Side-chain substitutions in a minibinder against bacterial phosphocarrier protein

The target is a bacterial phosphocarrier protein: MTEKVTRQLKIVNEKGLHARAAAKLVEVVEGFDATAEVSHNGQSASGDSIMGLLMLAAAKGSTIDVEIAGSDAEPLADAMAALVADRFGEDM

The starting minibinder is: SKELKKAVKDLLKFLEKNKDKVFSLARKYSEEAFFKFLDMAREILVNGSLILLKRLIDSEFMKILEKYFGKEIEKKKKALEKAYKEDKANN

Modelled complex:
Amino acid sequence: MTEKVTRQLKIVNEKGLHARAAAKLVEVVEGFDATAEVSHNGQSASGDSIMGLLMLAAAKGSTIDVEIAGSDAEPLADAMAALVADRFGEDM
Amino acid sequence: SKELKKAVKDLLKFLEKNKDKVFSLARKYSEEAFFKFLDMAREILVNGSLILLKRLIDSEFMKILEKYFGKEIEKKKKALEKAYKEDKANN
């Protein structure tokens, strides 16, 4: 009965999960006592790995699956969802 | 092509394995060059662009990586160059 949280997050920014977006996602993950595994098209990467996240090649309009575990799993899930919905802080 | 994407993924895996040194070099020389380098690599994985592959091979950050990693990066760069020549010959 571990507290695993799953989310499906739609990529809405023009550049998708590019280098600066991946860096912001990693920064969010590192701020919580939790870990995330991010998956796209049968590939997965740790939420703390910029290069791993880039290799997912997630573009605008695609959906990433996130599985989160740890004492901060729920607030990390909310923070990741908010960041993705905010276009990783990008204007478009 | 499969070979192109594999060569790019192998480079990114090498950077991940050595990320502390890579991030240190990015902070020392140019984070902008580092992020531009990573974005070129990603776009090649998305669309297989030969133009971006050549830019990646010739990039400022590739030169920095060659300086500090030597043979290890030279091997990755040669794999990218080989993939470039093979894909260009087929087009």
């Amino acid at each position: 009965m571990t507290e695993k949280v799953t989310r499906q997050l739609k990529i809405v920014n023009e550049k998708g999960l590019h280098a600066r977006a991946a860096a912001k996602l990693v920064e969010v993950v590192e701020g919580f006592d939790a870990t995330a595994e991010v998956s796209h098209n049968g590939q997965s990467a740790s939420g703390d790995s910029i290069m791993g996240l880039l290799m997912l090649a997630a573009a605008k309009g695609s959906t990433i699956d996130v599985e989160i575990a740890g004492s901060d799993a729920e607030p990390l899930a909310d923070a990741m969802a908010a960041l993705v919905a905010d276009r990783f802080g990008e204007d478009m | 092509s499969k070979e192109l994407k594999k060569a790019v993924k192998d480079l990114l895996k090498f950077l991940e394995k050595n990320k502390d040194k890579v991030f240190s070099l990015a902070r020392k020389y140019s984070e902008e060059a580092f992020f531009k380098f990573l974005d070129m690599a990603r776009e090649i994985l998305v669309n297989g662009s030969l133009i971006l592959l050549k830019r990646l091979i010739d990039s400022e950050f590739m030169k920095i990586l060659e300086k500090y990693f030597g043979k290890e990066i030279e091997k990755k760069k040669k794999a990218l160059e080989k993939a470039y020549k093979e894909d260009k010959a087929n087009n």

Every structure and binding outcome here comes from computation rather than experiment.

Round 1 makes Ala41Met and Arg42Asn in the binder's second helix, and the variant's affinity is estimated to be higher than that of the starting design. Arg42 hydrogen-bonds to the backbone of target Lys15, Leu17 and Ala58. The shorter Asn42 gives up those bonds but still rests against target His18 and Leu54, while binder Leu12 gains contact with that leucine and binder Asp39 bonds to that histidine. Position 41 makes no lasting contact either way. The helices may seat better, though neither substitution can take sole credit. Both are carried forward in the current lead.

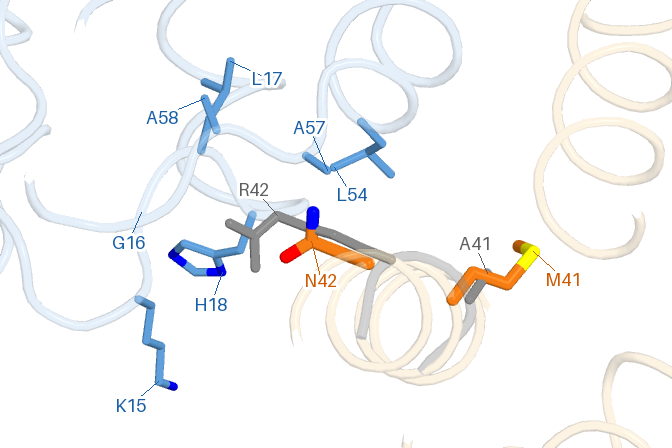
Arg42Asn and Ala41Met, with old side chains gray, new ones orange, and target residues including His18 and Leu54 blue. These views use one predicted model apiece and draw its polar contacts as dashes; the discussion ignores those that don't recur across predictions.

Round 2 tries Glu32Asp and Leu38Tyr on the same helix. Relative to the current lead, the pair is predicted to strongly disfavor complex formation. In the lead, Glu32 forms a salt bridge with target Arg20, and Leu38 sits among target Ala19, Met51 and Leu54. A shorter acid might not reach, and a phenol might crowd that nonpolar patch, but the variant cannot be placed reliably enough to tell.

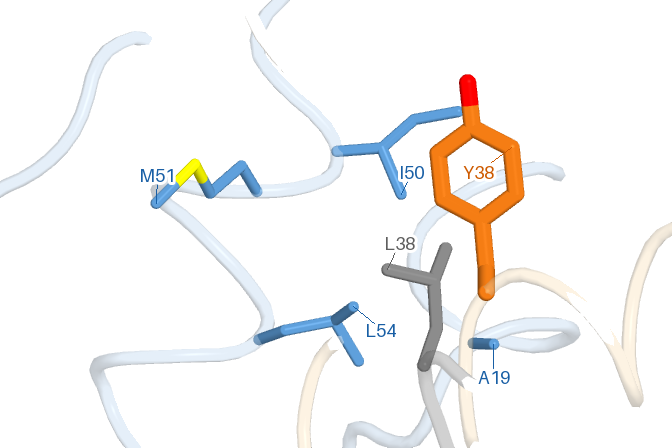
Leu38Tyr with target Ala19, Ile50, Met51 and Leu54.

Round 3 combines Glu16Asp in the first helix with Glu66Lys in the fourth, and the modelled interface is about as good as the current lead's. Asp16 keeps the hydrogen bond to target Ser49 and the contact with target Met51, so either acid seems to serve. Position 66 stays off the target, and binder Phe23 picks up target Ile50. Neither substitution is kept.

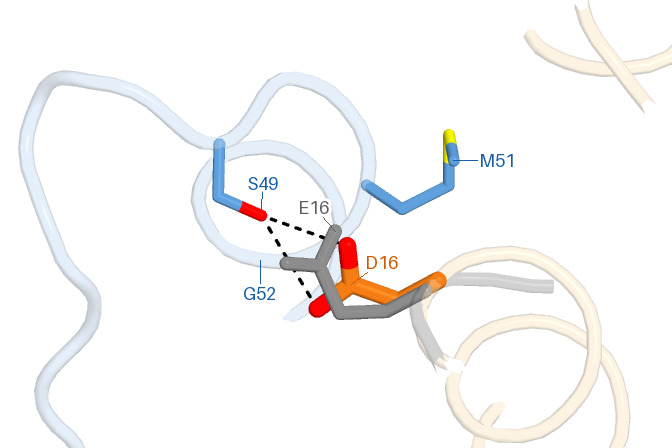
Glu16Asp with target Ser49, Met51 and Gly52.

Round 4 brings Lys9Ile and Leu38Val, which in the model render the binder far less sticky than the current lead. Lys9, on the first helix, ordinarily lies against target Met55. Both replacements are beta-branched, which generally suits helices less well, and valine has less reach toward target Ala19, Met51 and Leu54. With no trustworthy arrangement of the complex, these remain guesses.

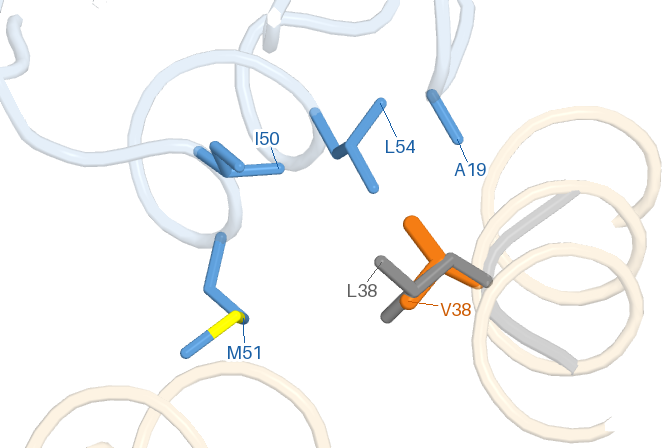
Leu38Val superimposed on the earlier design's pose, with target Ala19, Ile50, Met51 and Leu54.

Round 5 pairs Glu16Asp with Leu45Ala. Should they be adopted, the target is expected to be held much more weakly. Asp16 still bonds to target Ser49, but Ala45, on the second helix, loses leucine's contact with target Met55. The binder shifts: its Leu12 leaves target Leu54, its Lys13 leaves target Met55, and its Phe23 trades target Met51 for Ile50. Since Asp16 is tolerated in round 3, the smaller side chain at 45 is the likelier cause.

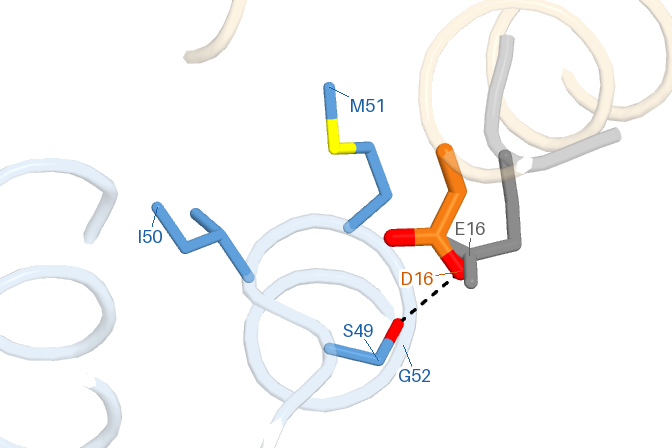
Glu16Asp with target Ser49, Ile50 and Met51.

Round 6 makes Lys13Phe and Glu32Met, and affinity is estimated to be lower than the current lead's. Lys13 lies along target Met55, whereas the phenyl ring only grazes it. Uncharged Met32 cannot replace the salt bridge to target Arg20 and finds no other stable partner. Either loss could matter.

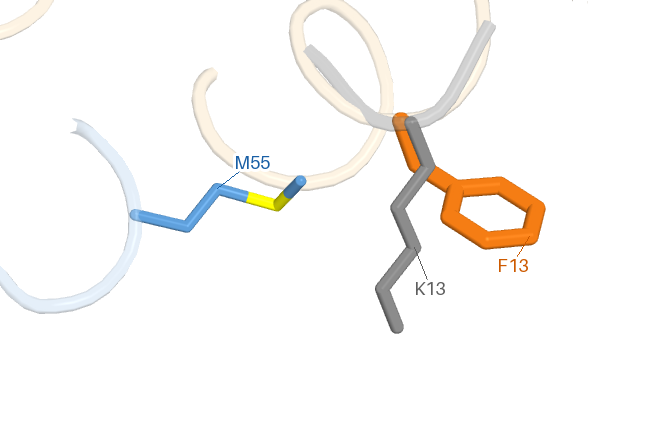
Lys13Phe with target Met55.

Round 7 introduces Lys9Ala and Lys13Gln, which are predicted to disfavor complex formation relative to the current lead. Both lysines lean on target Met55, and both replacements hardly reach it. Lysine's long hydrocarbon stem probably offers the methionine a packing surface that alanine and glutamine cannot match.

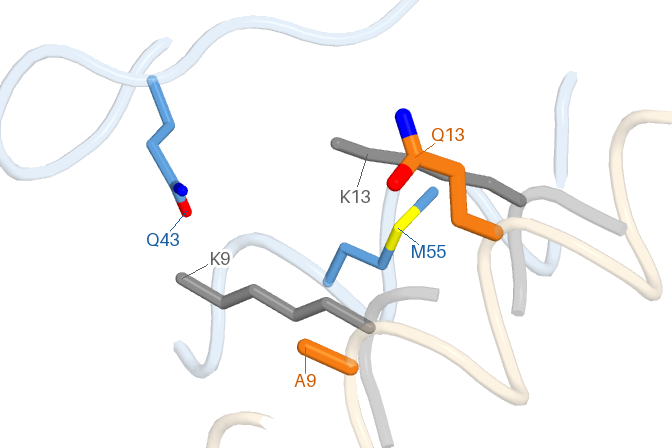
Lys9Ala and Lys13Gln with target Gln43 and Met55.

Round 8 tests Lys9Gln with Phe35Met, and the computed interface is likely worse than the current lead's. Gln9 only brushes target Gln43 and Met55. On the binder's second helix, Phe35 covers target Ala19, Arg20 and Ala23, while Met35 misses the last of these. A broad ring may suit that helical surface better, although both substitutions thin the packing.

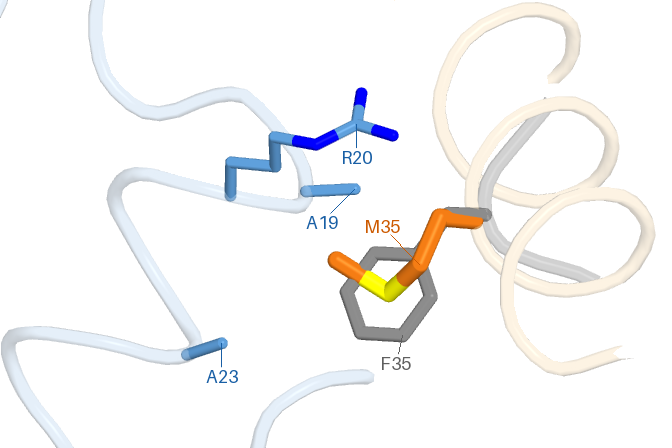
Phe35Met with target Ala19, Arg20 and Ala23.

Round 9 makes Leu15Trp and Phe35Lys, and the binder is modelled as far less sticky than the current lead. No dependable placement emerges, so only the old contacts guide us. Tryptophan may be too bulky where Leu15, on the first helix, meets target Met51, and Lys35 would swap a nonpolar ring for a positive charge beside target Arg20.

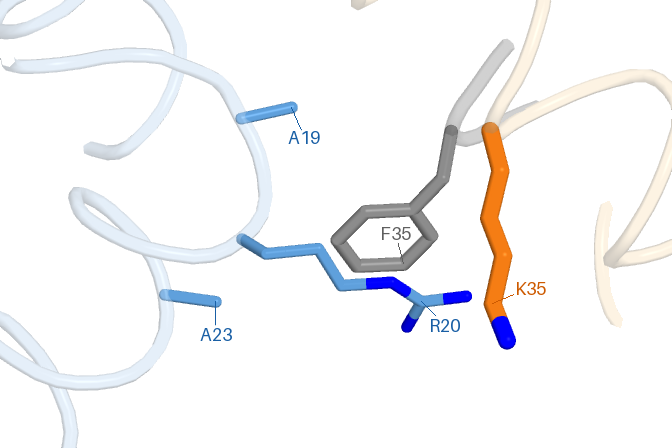
Phe35Lys superimposed on the earlier design's pose, with target Ala19, Arg20 and Ala23.

Round 10 puts Ala79Glu and Ala83Leu into the fifth helix. Were they adopted, the target is predicted to be held about as tightly as by the current lead. Neither position engages the target before or after, which plausibly explains why the added charge and bulk matter little. The lead keeps its alanines.

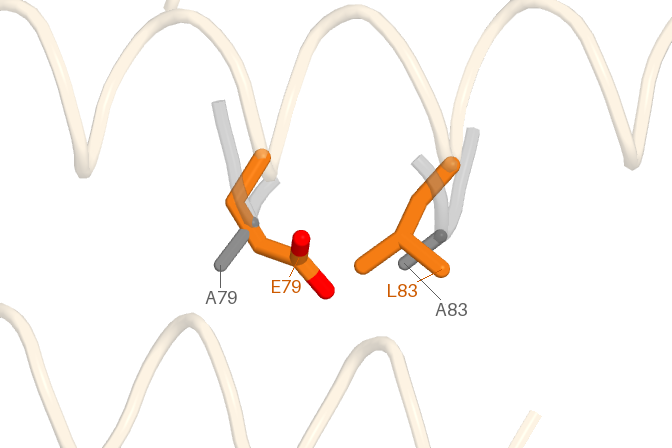
Ala79Glu and Ala83Leu, with no target residue close enough to draw.

Round 11 tries Glu16Leu and Leu45Arg, and estimated affinity falls below the current lead's. Leu16 still touches target Met51 but cannot hydrogen-bond to target Ser49. Arg45 stays against target Met55 and adds a bond to its backbone, and binder Phe23 gains target Ile50. However, binder Leu12 and Lys13 both lose target Met55, and Leu12 also loses target Leu54. The gains apparently do not repay those losses.

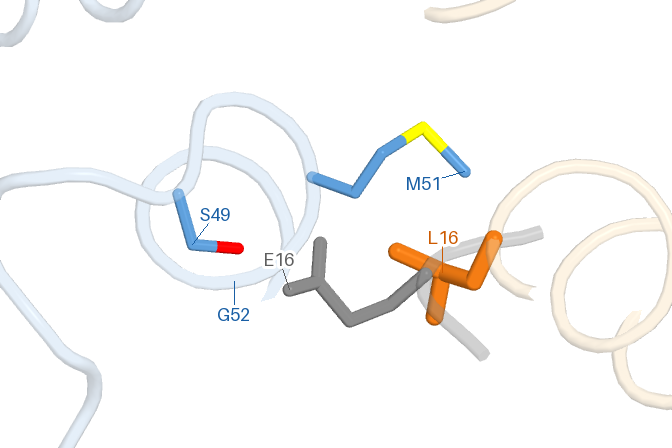
Glu16Leu with target Ser49, Met51 and Gly52.

Round 12 combines Leu15Phe with Phe35Leu, and relative to the current lead the pair is computed to disfavor complex formation. Phe15 preserves the contact with target Met51, whereas Leu35 merely skims target Ala19 and Arg20 and no longer meets target Ala23. This again suggests that the ring's coverage at 35 is useful, though a cost from Phe15 cannot be excluded.

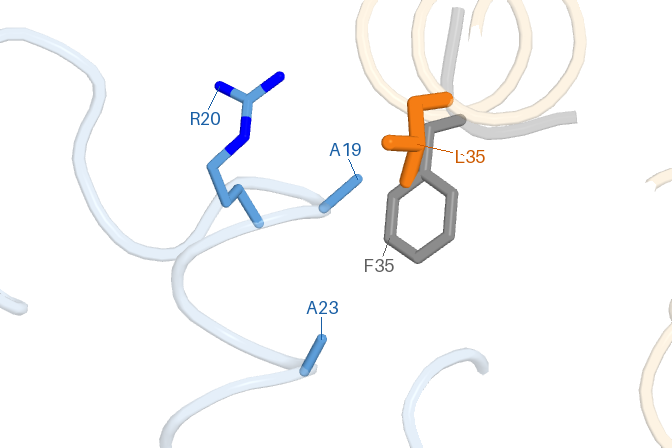
Phe35Leu with target Ala19, Arg20 and Ala23.

Round 13 makes Phe23Leu and Asp39Leu, and the predicted interface is far worse than the current lead's. In the lead, Phe23 on the first helix touches target Met51, while Asp39 hydrogen-bonds to target His18 and the backbone of target Ala19. A leucine side chain can form neither bond, a plausible cost, but the variant's position is too uncertain to read new contacts.

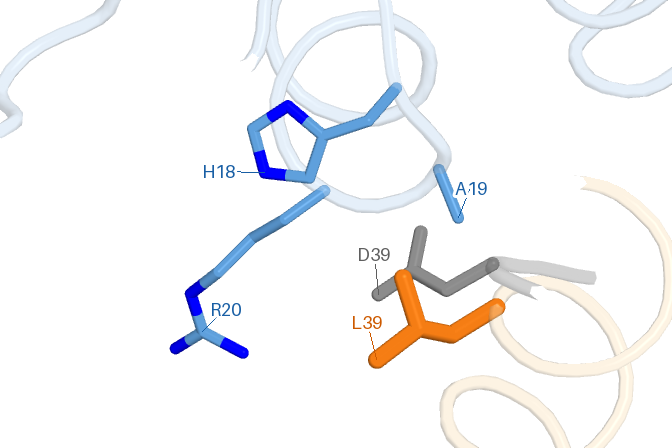
Asp39Leu with target His18, Ala19 and Arg20.

Round 14 introduces Phe23Tyr and Leu38Tyr, which are expected to make the binder much less sticky than the current lead. Tyr23 bonds to the backbone of target Ile50, and Tyr38 keeps target Met51 and Leu54 but loses Ala19. The binder moves, its Lys19 forming a salt bridge with target Asp48 and its Phe34 meeting target Ile50. Meanwhile binder Leu12, Lys13 and Asp39 lose their links to target Leu54, Met55 and His18, respectively. The new contacts seem a poor exchange for the original seating.

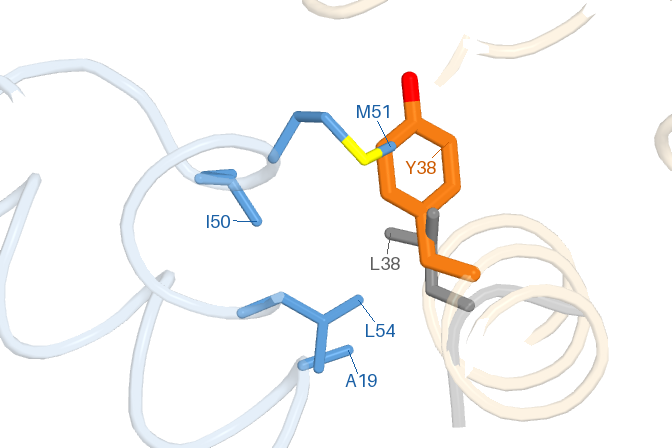
Leu38Tyr with target Ala19, Ile50, Met51 and Leu54.

Round 15 pairs Phe23Leu with Leu38Gly. Should they be adopted, the predicted hold on the target is weaker. Leu23 leaves target Met51 and scarcely reaches Ile50, and Gly38 makes only glancing contact with target Ala19 and Leu54. Binder Glu16 also loses target Met51, although binder Phe34 picks it up and binder Asp39 settles against target His18. Lost nonpolar packing is a reasonable explanation, but the penalty is smaller than in the valine-containing variant of round 4, so size at 38 cannot be the whole story.

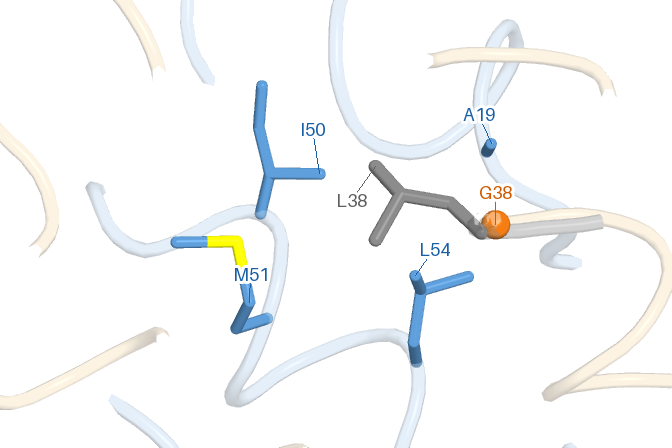
Leu38Gly with target Ala19, Ile50, Met51 and Leu54.

Round 16 makes Glu16Asp and Ala79Glu, and affinity is estimated to be close to the current lead's. Asp16 again preserves the contacts with target Ser49 and Met51, binder Phe23 again adds target Ile50, and Glu79 finds no target partner. The lead stays as it is.

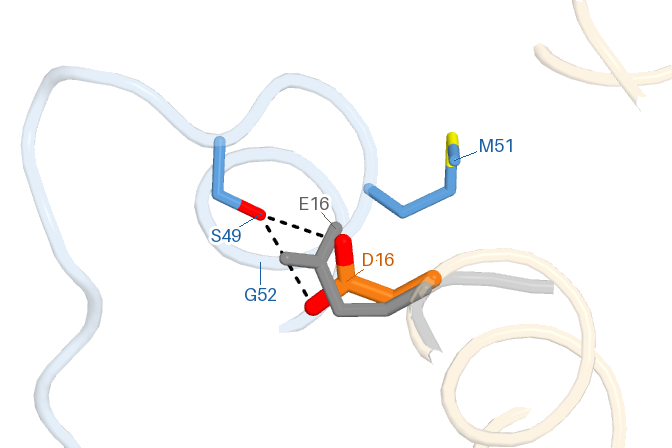
Glu16Asp with target Ser49, Met51 and Gly52.

Round 17 tries Asp39Trp and Asn42Tyr, which are predicted to strongly disfavor complex formation relative to the current lead. Tyr42 restores the backbone bonds once made by Arg42 and lies against target Leu17, His18, Leu54 and Ala57. Trp39, however, loses the bonds to target His18 and Ala19 and only grazes the latter. Together with round 13, this suggests that Asp39 matters more than extensive contact at 42, though it is never changed alone.

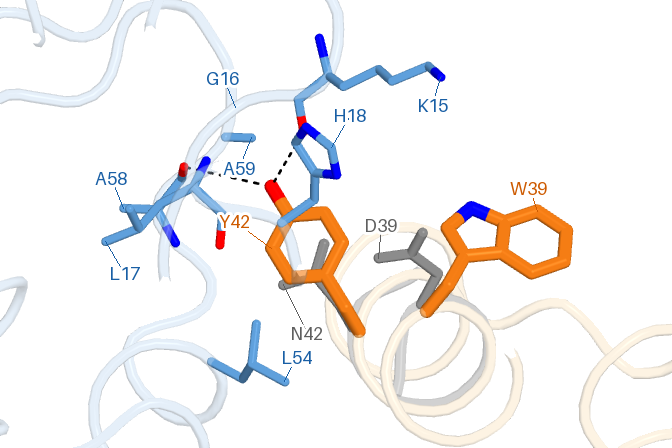
Asn42Tyr and Asp39Trp with target residues including Lys15, Leu17, His18 and Leu54.

Round 18 makes Leu52Ala in the third helix and Asp87Ile in the fifth, and the computed interface is likely better than the current lead's. Neither position has a lasting target contact before or after, and binder Leu38 even loses target Met51. The contacts do not explain the gain. Both substitutions are kept.

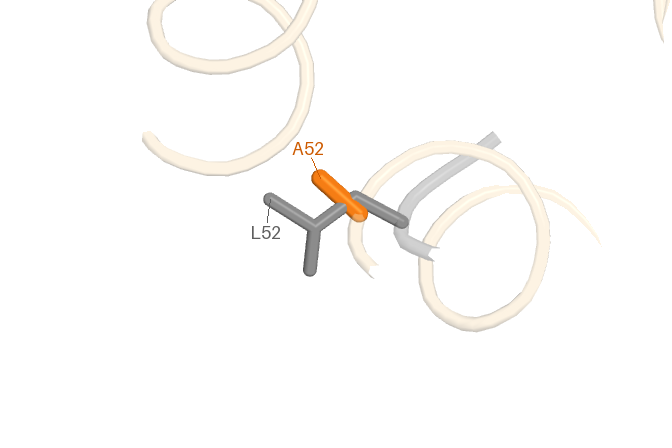
Leu52Ala, with no target residue close enough to draw.

The best design overall carries Ala41Met, Arg42Asn, Leu52Ala and Asp87Ile. It is predicted to bind far better than the start, with a confidently modelled interface, and its sequence is: SKELKKAVKDLLKFLEKNKDKVFSLARKYSEEAFFKFLDMMNEILVNGSLIALKRLIDSEFMKILEKYFGKEIEKKKKALEKAYKEIKANN

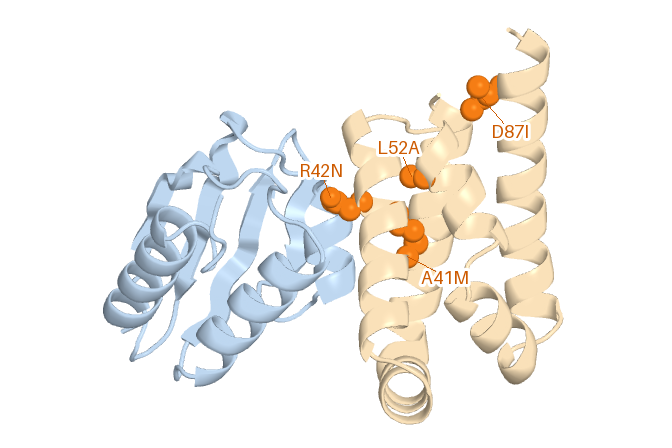
The whole final complex, target pale blue and binder pale orange, with side chains that differ from the start as orange spheres.

The predictions favor a binder whose first two helices cover the target's nonpolar Ile50, Met51, Leu54 and Met55. That calls for hydrophobic side chains like binder Leu12, Leu15, Phe23 and Leu38, with the long stems of Lys9 and Lys13 against target Met55 and binder Val46 against target Ala57. Leucine also appears preferable at binder position 45, although it is not among the final design's contacts. At 35, phenylalanine spans target Ala19, Arg20 and Ala23 more fully than methionine or leucine does.

Around that packing, the predictions favor binder acids: Glu32 toward target Arg20, Asp39 toward target His18, Ala19 and Arg20, and either glutamate or aspartate at 16 toward target Ser49. A compact asparagine suffices at binder position 42, at least alongside Met41. They disfavor variants that put tyrosine or a smaller residue at 38, a hydrophobic residue at 39, a positive charge at 35, or replacements for the lysines at 9 and 13, and they do not reward new hydrogen bonds that cost existing packing. Because the substitutions come in pairs, each single-position preference remains an inference.